The target is immunity protein Imm1 of a predicted polymorphic toxin system from Pseudonocardiaceae.

Target sequence: MKTAAAGLLADGGADLRSLPLDLDLVDLLRTANAQRPKQAWTFYLDPSDRLAPSLTVGLNGPKGFVRWWTGKATLRPEMATLTGEYVDYWSGGHHFQSDIGEEVPAEYVFAVVVEFVATHRRPAWLRWEDNAA

Starting nanobody binder, numbered sequentially: QVQLVESGGGLVQAGDSLRLSCAASGRTSSLLVMGWFRQAPGKERERVASIFLLSGRTDYADSVKGRFTISRDNAKRTLYLQMNTLKPEDTAVYYCAALSANGRAYWGQGTQVTVSS

The two are predicted to dock like this:
Amino acid sequence: MKTAAAGLLADGGADLRSLPLDLDLVDLLRTANAQRPKQAWTFYLDPSDRLAPSLTVGLNGPKGFVRWWTGKATLRPEMATLTGEYVDYWSGGHHFQSDIGEEVPAEYVFAVVVEFVATHRRPAWLRWEDNAA
Amino acid sequence: QVQLVESGGGLVQAGDSLRLSCAASGRTSSLLVMGWFRQAPGKERERVASIFLLSGRTDYADSVKGRFTISRDNAKRTLYLQMNTLKPEDTAVYYCAALSANGRAYWGQGTQVTVSS
């Protein structure tokens, strides 16, 4: 079970339309994070449409990151950090580097992912950087 | 599986304070985040404040920062929203909400807050 479900994310991405309805995505991501930190994934509404929204997330032990693609811009949580380091992540074998100060608690990653997969809409449970405009 | 019941709403004057409570029952162990949303007549529902249950980290809408405070008791069965320096534009139905690890959202019935000038 977990091995077959882990294969759904093995190449760094998932089409929301192809995910099993009964998938325990939080458990899958927690398991992946425990096995190898600094992994990233993109969840697509439509991987063939570059203007369709998508969610990119990463997990690195107790931290991770979230990025929302609006079709025009990439948005990050509206969180201020004055310090930090670039963090290397890997998405399907490809290098991906977070911005300085981008990492957030892993619990934000879980909340954002489960909401997006369930609603197919931009997650509302945390502030995105365009909310202040 | 999760029930949320708000209380504490009412009619107050601008500048007053009010405290909303949200009693949570049922299978609350799978909840990831809880929060308060509000909806004024003719407007879309908006997030007011949220609290992430593992870390206790909070997040607020700009319109309420510095005036509203979200908190939980140690038993983590009651969510609060302390609303200070209330303004007429805070008038809305306030909803307690929670998001579960399985992606399900739970909503209370709402409690009316009316702030008169």

All structures and binding outcomes here are computed, not measured.

## Mutant 1: V33L

Binder V33, in CDR1, rests against target W125. Would V33L bind more weakly or more strongly than the start? Probably neither; the predictions are roughly equal. Leucine meets the same tryptophan, and the start remains the running best.

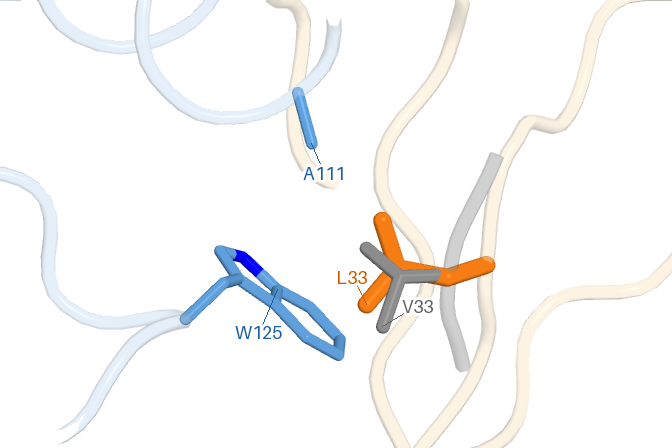
V33L beside target A111 and W125, with the old side chain gray, the new one orange and target residues blue. Throughout, dashed lines are the polar contacts of just the one model drawn; only those that persist from model to model count as bonds in the text.

## Mutant 2: A101T and N102R

In CDR3, A101 grazes target V26 and V114, while N102 has no stable partner. Does A101T with N102R improve predicted binding? Yes, and both are carried forward. T101 packs against target V26, while R102 forms a salt bridge with target D24 and hydrogen-bonds to the backbone of D22. Either mutation could be responsible, since both help engage this acidic loop or its neighbor.

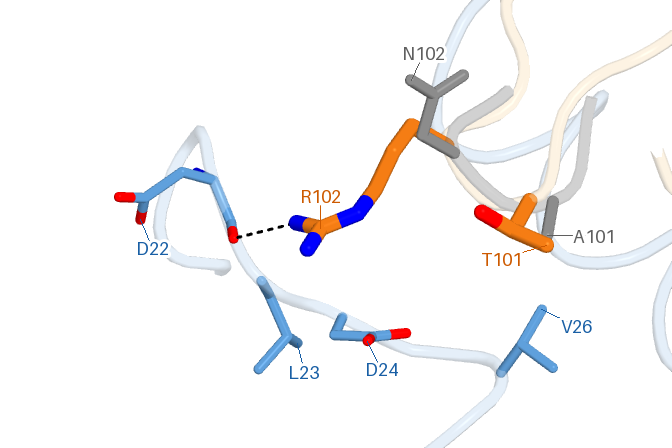
A101T and N102R with target D22, L23, D24 and V26.

## Mutant 3: V33L and L54E

Binder V33 lies against target W125, and L54 in CDR2 makes no lasting contact. What do V33L and L54E do to predicted affinity? They raise it, and both join the running best. L33 still meets W125, and E54 pairs with target R30. V33L alone was neutral earlier, so the new salt bridge is the likelier cause.

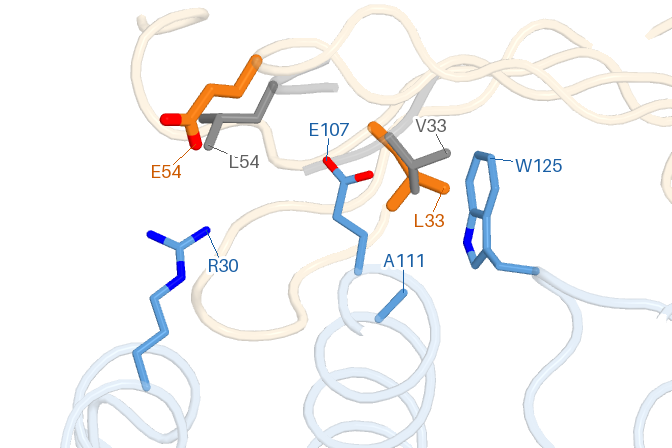
V33L and L54E with target R30, E107, A111 and W125.

## Mutant 4: L33D and S100M

Binder L33 packs against target W125, and S100 in CDR3 brushes target V114. What happens to predicted affinity with L33D and S100M? It falls sharply, and no reliable bound structure emerges. A carboxylate pressed against tryptophan is a plausible cause, but methionine may contribute too.

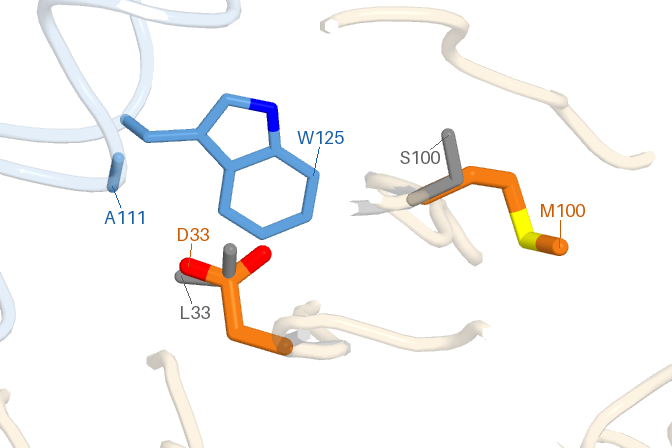
L33D and S100M laid onto the earlier design's pose, near target A111 and W125.

## Mutant 5: R102H

Binder R102 forms a salt bridge with target D24. Say we introduce R102H: gain, loss or no real change? No real change in predicted binding, so arginine stays. Histidine lies against D24 without the salt bridge, suggesting that the charge is dispensable.

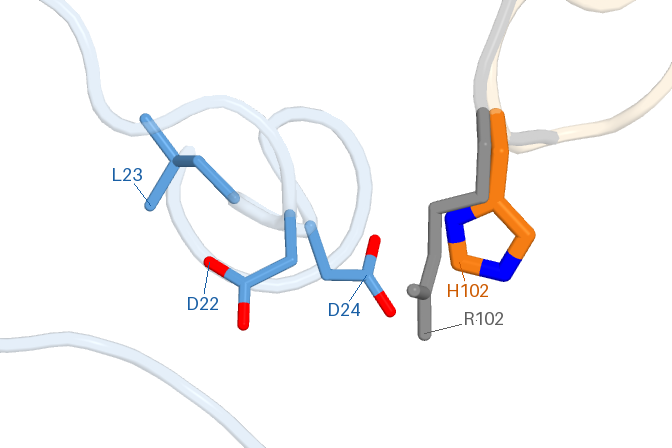
R102H beside target D22, L23 and D24.

## Mutant 6: L32N and S50A

L32 in CDR1 contacts target A111, and S50 in CDR2 contacts target W125. Which direction does predicted binding move with L32N and S50A? Steeply downward. A50 still meets W125, but N32 hardly reaches A111, and binder E54 loses its salt bridge to target R30. A polar amide probably suits this nonpolar spot poorly, though the pair leaves the blame unsettled.

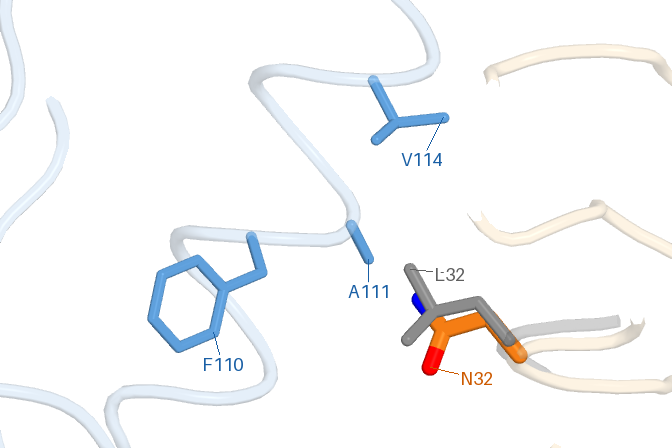
L32N near target F110, A111 and V114.

## Mutant 7: L99E

L99 in CDR3 sits among target A111, V114, E115 and W125. Would the L99E mutant bind more weakly or more strongly than the running best? More weakly, by prediction. Glutamate hydrogen-bonds to the backbone of target E115 but loses A111. It also brings a negative charge close to E115 in largely nonpolar surroundings, which likely outweighs the new bond.

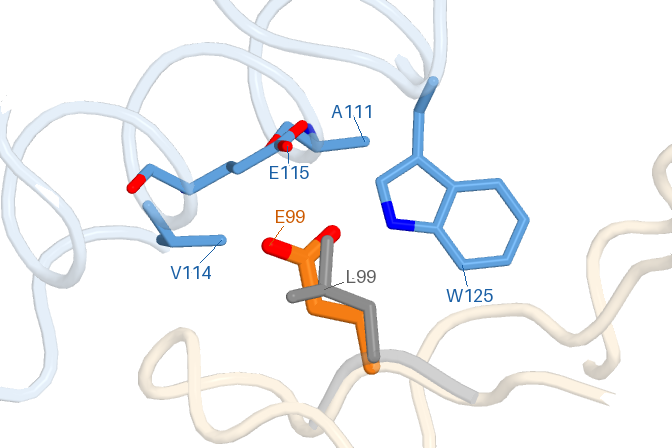
L99E among target A111, V114, E115 and W125.

## Mutant 8: L32K

Binder L32 rests on target A111. Does L32K improve predicted binding? No, it makes it far worse, leaving no trustworthy bound pose. This single mutation shows that position 32 matters, probably because a charged side chain is costly to bury against the target helix.

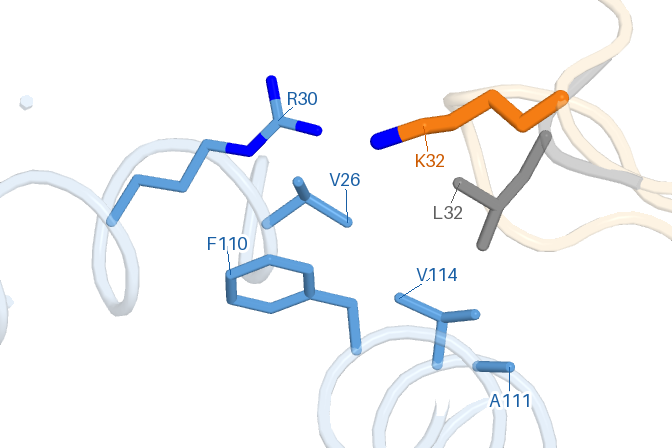
L32K laid onto the earlier design's pose, near target V26, R30, F110, A111 and V114.

## Mutant 9: G103S

G103 in CDR3 only skims target V114, E115 and A118. What does G103S do to predicted affinity? It raises it greatly, and this becomes the running best. Serine packs against target V114 and V117, while elsewhere binder D59 gains a hydrogen bond to target Y108. A small side chain may fill a gap and steady the loop.

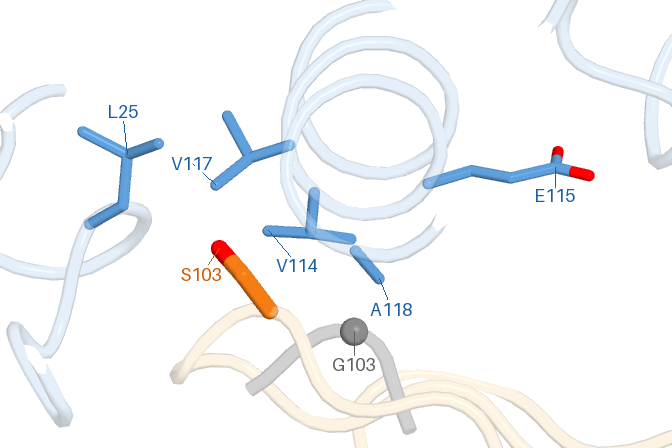
G103S with target L25, V114, E115, V117 and A118.

## Mutant 10: F52I and S103T

F52 in CDR2 spans target E107, Y108 and A111, while S103 meets target V114 and V117. What happens to predicted affinity with F52I and S103T? It drops heavily. I52 misses A111, T103 additionally reaches target L25, and binder D59 lets go of target Y108. Losing the broad ring or crowding position 103 could each explain it.

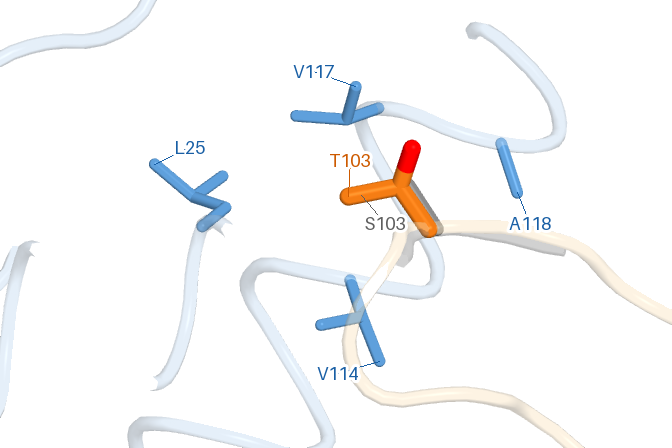
S103T with target L25, V114, V117 and A118.

## Mutant 11: R57Q and A97G

R57 in CDR2 contacts target P105, E107 and Y108, forming a salt bridge with E107. A97 in CDR3 touches target W125. Say we introduce R57Q and A97G: gain, loss or no real change? Predicted binding holds level, and neither is kept. Q57 retains only Y108, and G97 scarcely reaches W125, so the lost contacts appear to contribute little.

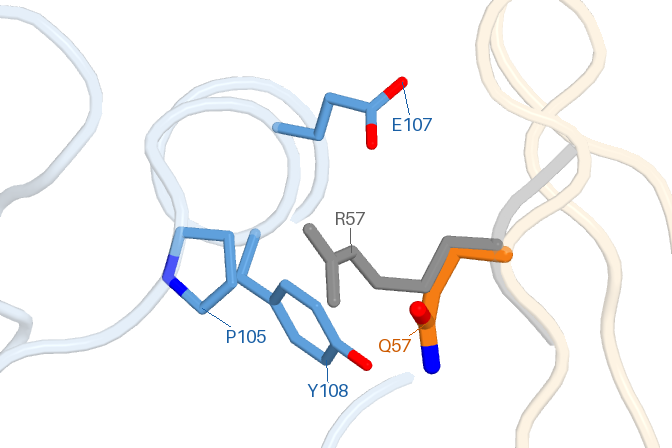
R57Q near target P105, E107 and Y108.

## Mutant 12: E54Y and L99N

Binder E54 pairs with target R30, and L99 contacts target V114, E115 and W125. Which direction does predicted binding move with E54Y and L99N? Downward. Y54 finds no regular partner, and N99 trades leucine's packing for a hydrogen bond to W125. Both the missing salt bridge and the reduced nonpolar contact may count.

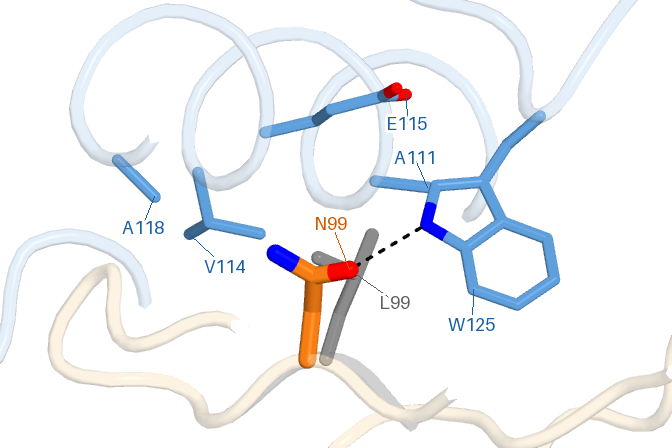
L99N with target A111, V114, E115, A118 and W125.

## Mutant 13: L33I and R102Y

Binder L33 touches target A111 and W125. R102 now lies along target D22, L23 and D24, with a salt bridge and backbone hydrogen bond to D22. Would L33I with R102Y bind more weakly or more strongly? Probably neither, as predicted, so the running best stands. I33 keeps W125, and Y102 covers the same three residues without those bonds, hinting that coverage is enough.

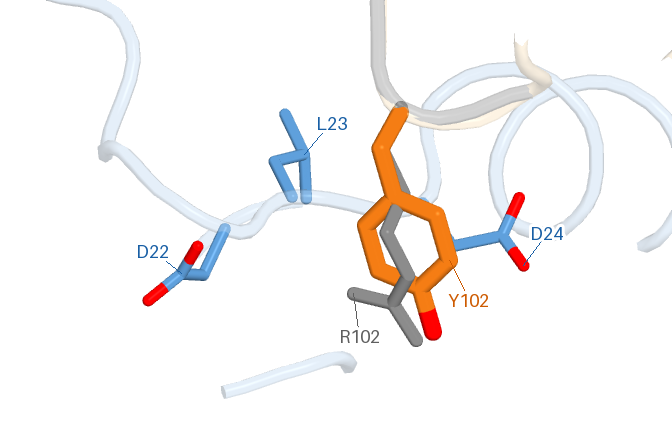
R102Y beside target D22, L23 and D24.

## Mutant 14: F52L and R102S

Binder F52 covers target E107, Y108 and A111, and R102 covers target D22 through D24. Does F52L with R102S improve predicted binding? No, it makes it much worse. L52 retains only E107, and S102 only D22. Both side chains shrink and lose contact, so either may be at fault.

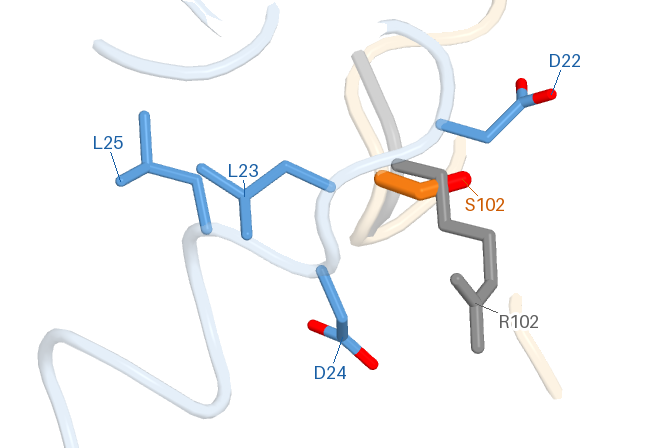
R102S near target D22, L23, D24 and L25.

## Mutant 15: D59L and S103F

D59 in CDR2 hydrogen-bonds to target Y108, and S103 sits against target V114 and V117. What do D59L and S103F do to predicted affinity? They reduce it greatly. L59 packs against target M79 and Y108, and F103 adds target L25 and A118. However, binder T101 loses hydrogen bonds to target D24 and L25, so the bulky ring may be displacing CDR3.

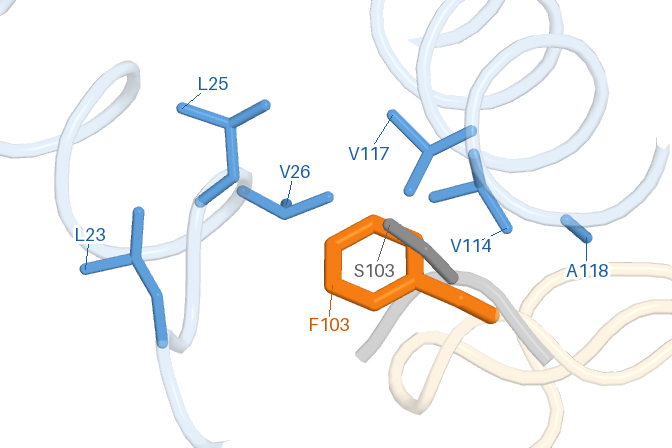
S103F among target L23, L25, V26, V114, V117 and A118.

## Mutant 16: F52I and T101V

Binder F52 contacts target E107, Y108 and A111. T101 hydrogen-bonds to target D24 and, backbone to backbone, to L25 and V26. What happens to predicted affinity with F52I and T101V? It falls a long way. I52 again misses A111, and V101, lacking a hydroxyl, keeps only the L25 bond of those three. Every F52 replacement accompanies a large loss, which implicates the ring, although none is tested alone.

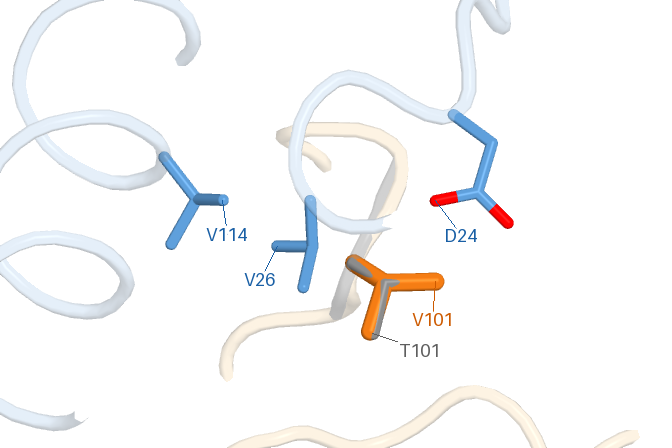
T101V with target D24, V26 and V114.

## Mutant 17: D59A and R102K

Binder D59 hydrogen-bonds to target Y108, and R102 bonds to D22 in the target's acidic loop. Say we introduce D59A and R102K: gain, loss or no real change? No real change is predicted, and neither is adopted. A59 only grazes Y108, while K102 lies along target D22 through D24 without a salt bridge. The D59 bond seems expendable, which points toward S103F as the problem in mutant 15.

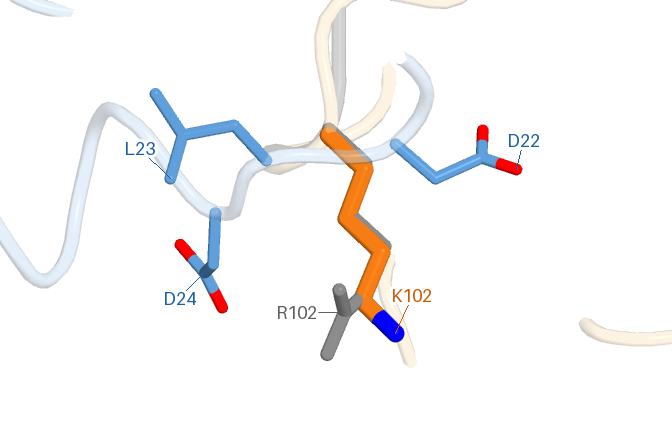
R102K beside target D22, L23 and D24.

## What the target wants

The best design is mutant 9, carrying V33L, L54E, A101T, N102R and G103S, with far better predicted binding than the start.

Final sequence: QVQLVESGGGLVQAGDSLRLSCAASGRTSSLLLMGWFRQAPGKERERVASIFLESGRTDYADSVKGRFTISRDNAKRTLYLQMNTLKPEDTAVYYCAALSTRSRAYWGQGTQVTVSS

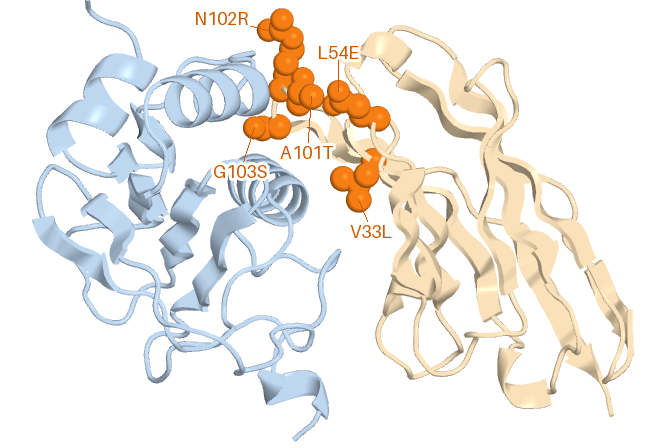
The final complex, with the target pale blue, the binder pale orange and side chains that differ from the start as orange spheres.

The predictions favor nonpolar cover for the target's helix face around A111 and V114, and for W125. That means leucine at binder positions 32 and 99, valine, leucine or isoleucine at 33, and probably phenylalanine at 52. Charge at 32 or 99 is disfavored, and likely at 33 too.

Against target V114 and V117, the predictions favor serine at binder 103. It outperforms glycine, while larger residues appear only in much poorer double mutants and are best avoided.

Around this core, the predictions lean toward binder T101 hydrogen-bonding along target D24 through V26, and binder E54 facing target R30. Binder position 102 accepts several long or ring-bearing side chains, charged or not, and positions 57, 59 and 97 appear forgiving.